Q: What surface does this minibinder cover on its target, a carrier domain-containing protein from Actinomycetes?

A: A patch of helices and loops where hydrophobic side chains lie among charged ones, mostly acidic. Every structure and effect described here is computed, not measured.

Q: The target is: MSELAPGPDVRPVPEAGPVPEPDLRPRIRAALGGLLGTELDPAADALPLGGVHAGYDSLAVIDSVGEIERAFDVSIDLVDDDLRTTFASVAAIETLVRRKLADQAVLGTGF

The 81-residue starting binder is: SNEWLLEFIKTIKNPRLAEIMKAAFFKVLEEYGDRLSPQEFLDRFIDAALELFEASKLPKEDFEEFRKELRKIKAEFIARN

Here is the predicted structure of the unmutated complex.
């Protein structure tokens, strides 16, 4: 007879030290998968995207900059970044995004 | 023949991008001559254009125009092939 909402499951307290950073790879895969029109296999995260997906050419790299900026609300500085290296794989894009988010957090705290 | 691409580059209104695209065209032509298929030439041209754009240190607004011009170039290639 009981059917309604699950009971209240409030997580009252963080238990351990610092909260781990969220796993960015699913969001990166979703953004690139939308661009490429396919699902990206997590097992290939460290592999060169150009070697796994024929559609991931230099134009796709260029388009991916905009997709990643939108997905993570970051600004990618084209002057300081070698795009073909930094966008070579899901793992490489994660490294870039974590760096940009960290940079924004520092600037956001003012100092 | 890749003359259509050189003619397309002449239509690019942004002079900084026109110079980058022209430099990329002749870089690929110098390195490979006439040994590439039209698709291979286009692929190498886009690679070279991106390399030269990054080296140019141009602002983000120029990157958006660069992307739009490359999309037009690819669309024109598809229409011809």
């Amino acid at each position: 007879m009981s059917e309604l909402a699950p009971g209240p499951d409030v997580r009252p307290v963080p238990e351990a030290g610092p909260v781990p950073e969220p796993d960015l790879r699913p969001r990166i895969r979703a953004a690139l998968g939308g661009l490429l029109g396919t699902e990206l296999d997590p097992a290939a995260d460290a592999l060169p995207l150009g070697g796994v997906h024929a559609g991931y050419d230099s134009l796709a790299v260029i388009d991916s900059v905009g997709e990643i900026e939108r997905a993570f609300d970051v600004s990618i500085d084209l002057v300081d970044d070698d795009l073909r290296t930094t966008f070579a794989s899901v793992a490489a894009i994660e490294t870039l995004v974590r760096r940009k988010l960290a940079d924004q957090a520092v600037l956001g705290t003012g100092f | 023949s890749n003359e259509w691409l050189l003619e397309f580059i002449k239509t690019i209104k942004n002079p900084r991008l026109a110079e980058i695209m022209k430099a990329a065209f002749f870089k690929v032509l110098e390195e490979y001559g006439d040994r590439l298929s039209p698709q291979e030439f286009l692929d190498r041209f886009i690679d070279a254009a991106l390399e030269l754009f990054e080296a140019s240190k141009l602002p983000k607004e120029d990157f958006e125009e660069f992307r739009k011009e490359l999309r037009k170039i690819k669309a024109e290639f598809i229409a011809r092939n």

Binder E54, in helix 3, touches target L83, hydrogen-bonds to its backbone and lies near the like-charged D82. Is binding weaker or stronger with E54F?

A: Weaker, by prediction. F54 meets target L78 instead, the binder shifts, and its K60 loses a salt bridge to target E69. The backbone hydrogen bond, which phenylalanine's ring cannot make, may help position the binder.

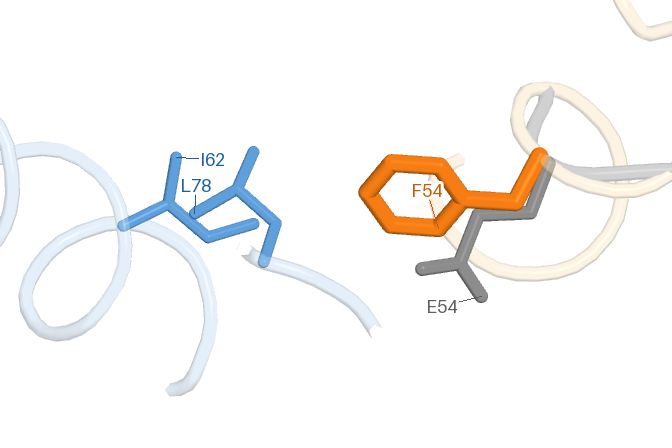
E54F near target I62 and L78, with the old side chain overlaid in gray, the new one orange and target residues blue. The close-ups each come from a single predicted structure, whose polar contacts are dashed; the description keeps to bonds found in a majority of the models.

Q: Binder R71, in helix 4, forms a salt bridge with target D63. Would R71H be expected to raise or lower binding?

A: Raise it, most likely, and greatly. H71 hydrogen-bonds to D63 and rests against both it and target L59. A compact polar ring seems to suit this spot where acidic and hydrophobic surface meet. This becomes the best design so far, and the mutation carries forward.

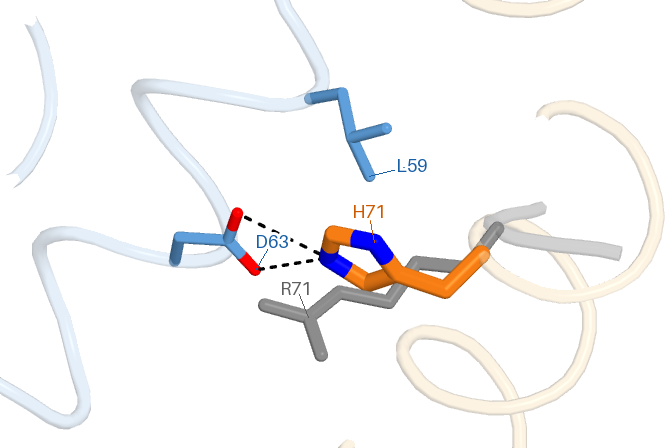
R71H beside target L59 and D63.

Q: Binder F63, in helix 4, nestles among target I62, V65, L78 and L83. Does F63E make a better, worse or equivalent binder?

A: A far worse one in the prediction, which finds no reliable placement for it. Burying a charge among those hydrophobic residues is probably too costly.

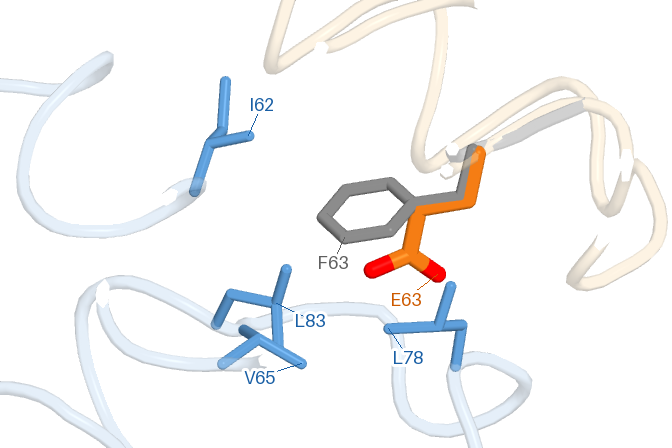
F63E overlaid on the earlier pose, with target I62, V65, L78 and L83.

Q: Binder L50, in helix 3, touches target S58 and I62. Would L50K be worth keeping?

A: No, predicted binding declines sharply. K50 reaches the same residues, but binder F63 loses contact with target L83. Lysine may disturb the neighboring hydrophobic packing.

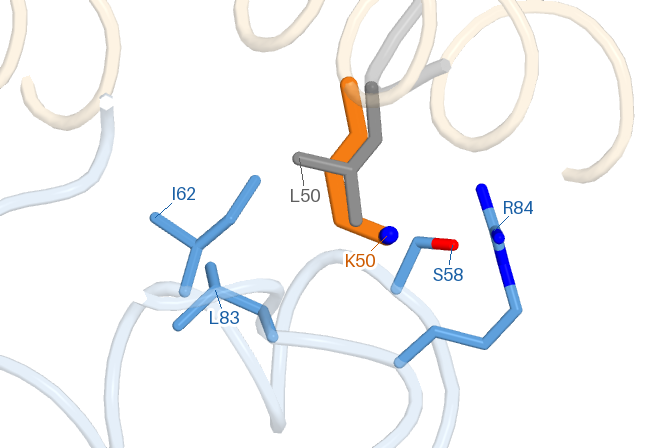
L50K with target S58, I62, L83 and R84.

Q: Binder K60, in helix 4, pairs with target E69, hydrogen-bonds to the I76 backbone and touches L78. If I order K60E, should I expect better or worse binding?

A: Worse; modelled binding drops steeply, with no trustworthy bound arrangement. Glutamate would likely repel E69, and it cannot donate that hydrogen bond.

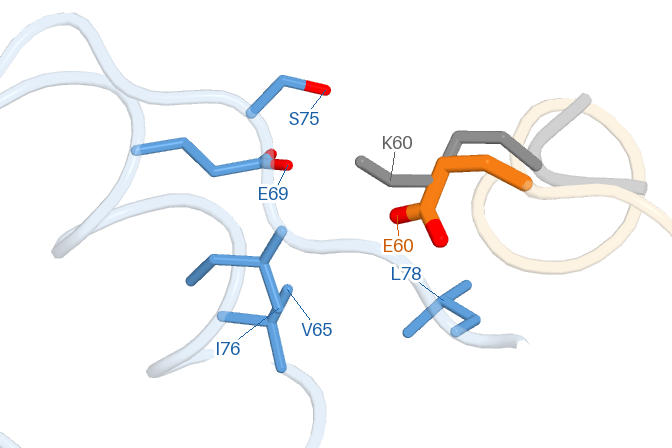
K60E overlaid on the earlier pose, near target E69, I76 and L78.

Q: Binder H71 lies against target L59 and hydrogen-bonds to D63. Is binding impaired by H71T?

A: Yes, severely in the prediction, and the binder's position becomes uncertain. Threonine is probably too short to span both residues.

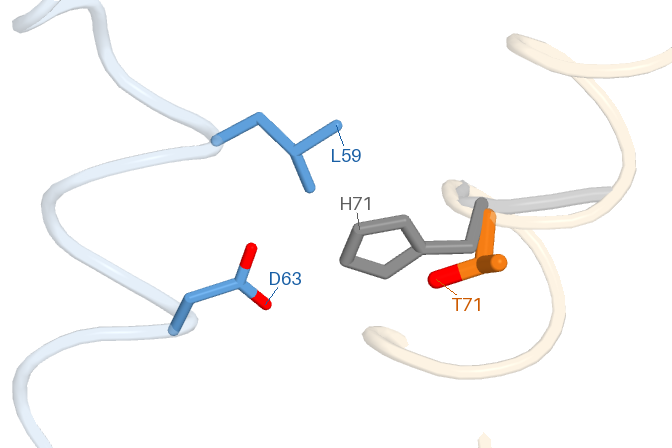
H71T overlaid on the earlier pose, beside target L59 and D63.

Q: Binder L70, in helix 4, also touches target L59. Weaker or stronger with L70E?

A: Much weaker, as computed, and no convincing complex forms. A carboxylate is presumably a poor cover for the target's leucine.

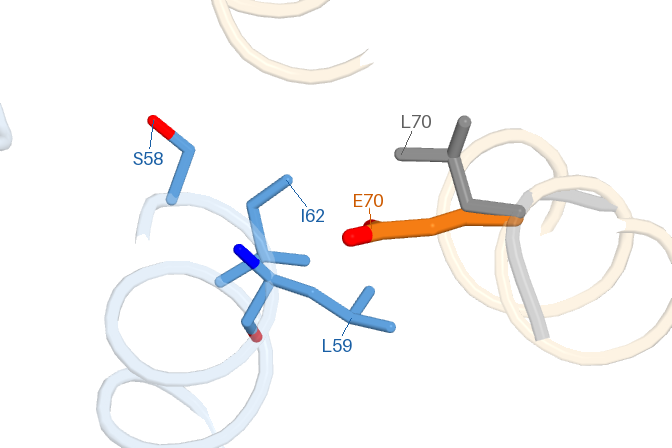
L70E overlaid on the earlier pose, with target S58, L59 and I62.

Q: Binder K57, in a loop, grazes target V79. Would K57E raise or lower binding relative to the best design so far?

A: Neither; predicted binding is about unchanged, so K57 stays. E57 rests against V79, and the result suggests that charge matters little here.

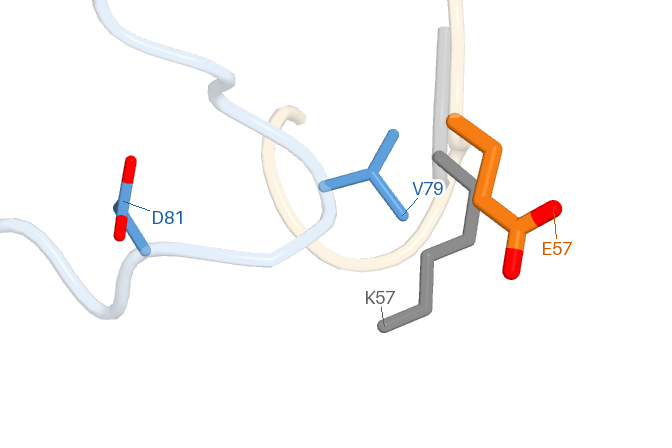
K57E near target V79 and D81.

Q: Binder D47, in helix 3, has a hydrogen bond to target S58 and a backbone hydrogen bond with R84. Is D47Y better, worse or equivalent?

A: Far worse, by prediction. Y47 touches both without those bonds, the binder shifts, and its E54 loses the hydrogen bond to target L83. The bulky ring probably displaces a polar anchor, and the contacts gained elsewhere do not compensate.

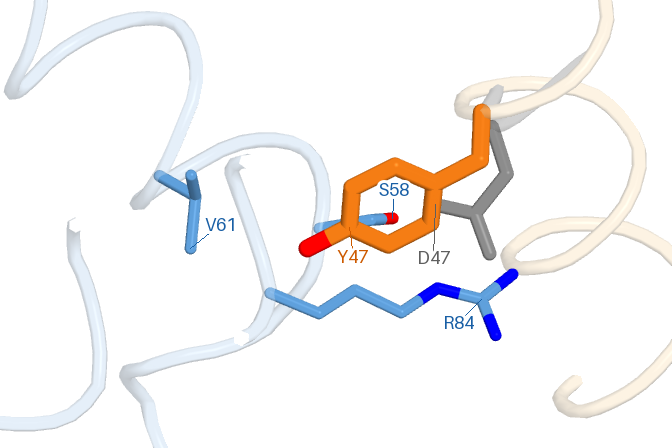
D47Y with target S58, V61 and R84, the old binder overlaid on the new pose.

Q: Binder A48, in helix 3, makes no lasting contact with the target. Would A48L be worth adopting?

A: Not especially; computed binding barely changes, and A48 stays. Leucine does not engage the target either, which likely explains it.

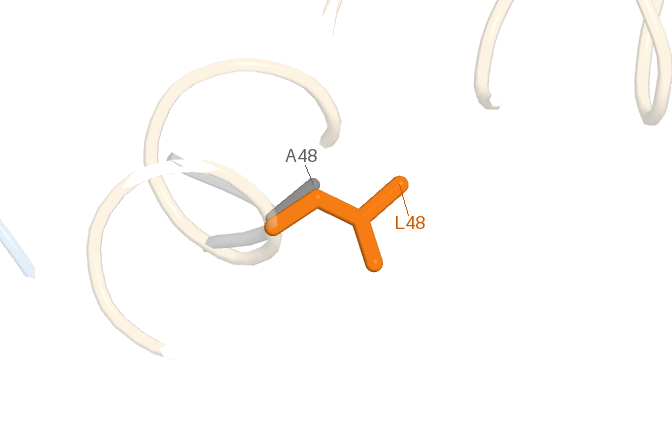
A48L, with no target residue close enough to draw.

Q: Binder R67, in helix 4, touches target I62 and forms a salt bridge with D63. Suppose I order R67W: better or worse?

A: Worse; expected binding falls a long way, and the binder has no well-defined position. Tryptophan cannot pair with the charge of D63, and its bulk may add to the problem.

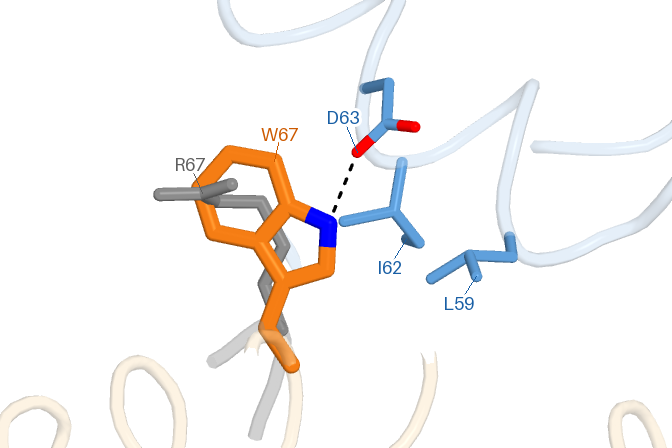
R67W near target L59, I62 and D63.

Q: Binder I46, in helix 3, sits against target S58 and L59. Is binding impaired by I46L?

A: Not at all; it is predicted to be enhanced. L46 only brushes target D57, S58 and L59, while binder L50 gains contact with target R84. The different branching may let the helix settle better, though the contacts do not establish that. With this step, the best design so far carries R71H and I46L.

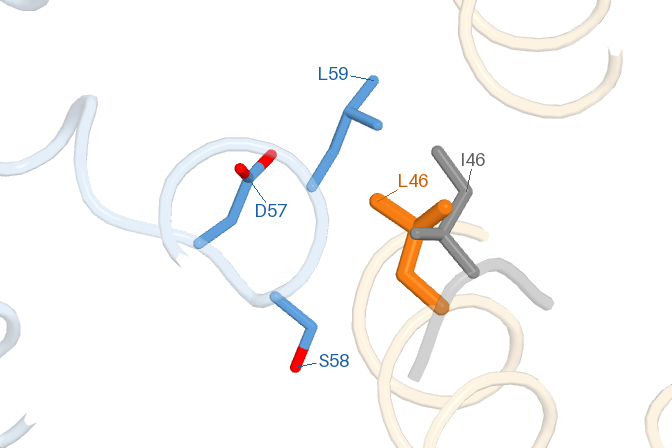
I46L beside target D57, S58 and L59.

Q: Binder L50 now touches target I62 and R84. Weaker or stronger with L50Y?

A: Much weaker, as modelled. Y50 keeps those contacts, reaches target L83 and hydrogen-bonds to its backbone. However, binder D47 loses its salt bridge to R84, and binder E54 its packing against L83. The larger ring apparently gains contacts at its neighbors' expense.

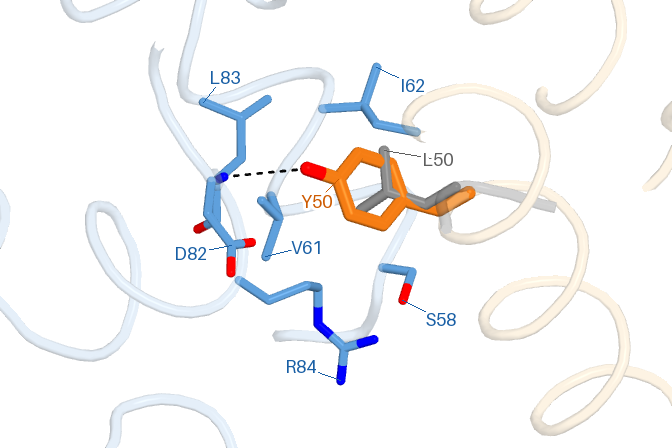
L50Y among target I62, L83 and R84.

Q: In the best design so far, binder K57 hydrogen-bonds to the backbone of target V79. Would K57M raise or lower binding?

A: Neither, according to the prediction, so K57 remains. M57 leans on V79 without the hydrogen bond. Like the glutamate at this position, it points to a tolerant site.

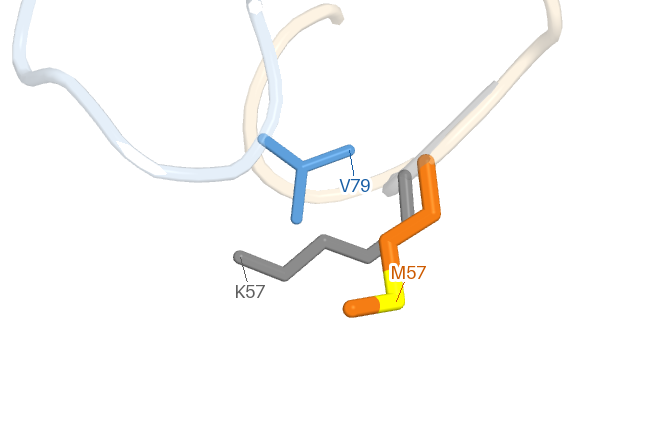
K57M next to target V79.

Q: Binder R67 lies along target I62 and D63, keeping its salt bridge. Is R67M better, worse or equivalent?

A: Far worse, as computed, with no dependable placement. Methionine is slender and flexible yet fares badly like tryptophan, so the lost charge pairing is a likelier cause than bulk alone.

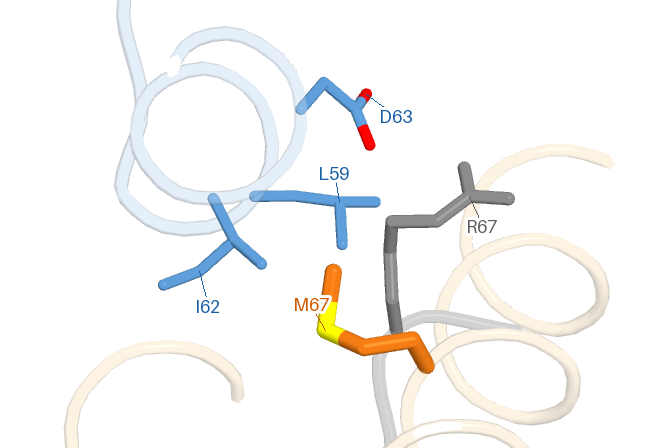
R67M near target L59, I62 and D63.

Q: Binder H71 still touches target L59 and D63 and hydrogen-bonds to the latter. If I order H71Y, would it be worth keeping?

A: No, predicted binding declines greatly. Y71 makes the same contacts, so they do not explain the loss. Histidine may have a size and shape that arginine, threonine and tyrosine cannot match.

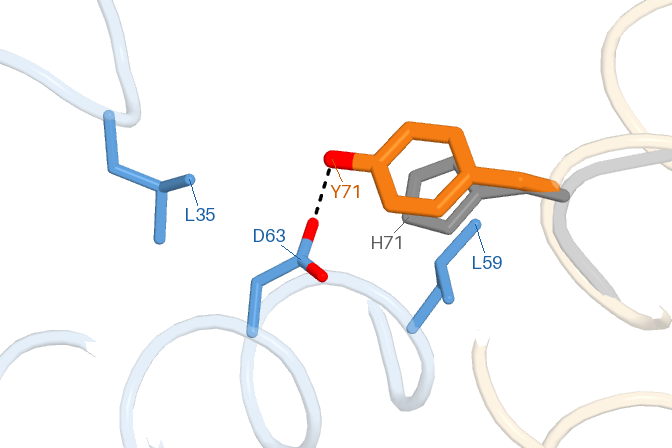
H71Y with target L35, L59 and D63.

Q: Which design is best overall?

A: The one with I46L and R71H, which has a confidently modelled interface and is predicted to bind far better than the start: SNEWLLEFIKTIKNPRLAEIMKAAFFKVLEEYGDRLSPQEFLDRFLDAALELFEASKLPKEDFEEFRKELHKIKAEFIARN

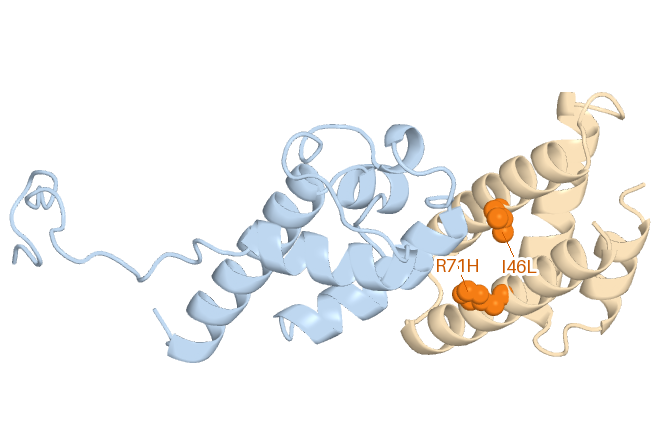
The whole complex, with the target pale blue, the binder pale orange and the I46L and R71H side chains as orange spheres.

Q: What does this target want from a binder?

A: The predictions favor a hydrophobic center on binder helices 3 and 4: F63 among target I62, V65, L78 and L83, with binder L50 on target I62 and binder L70 on target L59. At binder position 46, they prefer leucine to isoleucine.

Around that center they favor matched polar partners: binder K60 for target E69, and binder R67 and H71 for target D63. On helix 3, binder D47 suits target S58 and R84, and binder E54 suits the target's L83 backbone. Binder K74 also pairs with target D57, though no step tests it.

They disfavor charges in the hydrophobic center, loss of the positive charge at binder positions 60 or 67, and the aromatic replacements tried at 47, 50, 54 and 71. Binder positions 48 and 57 tolerate the mutations tried, with no predicted gain.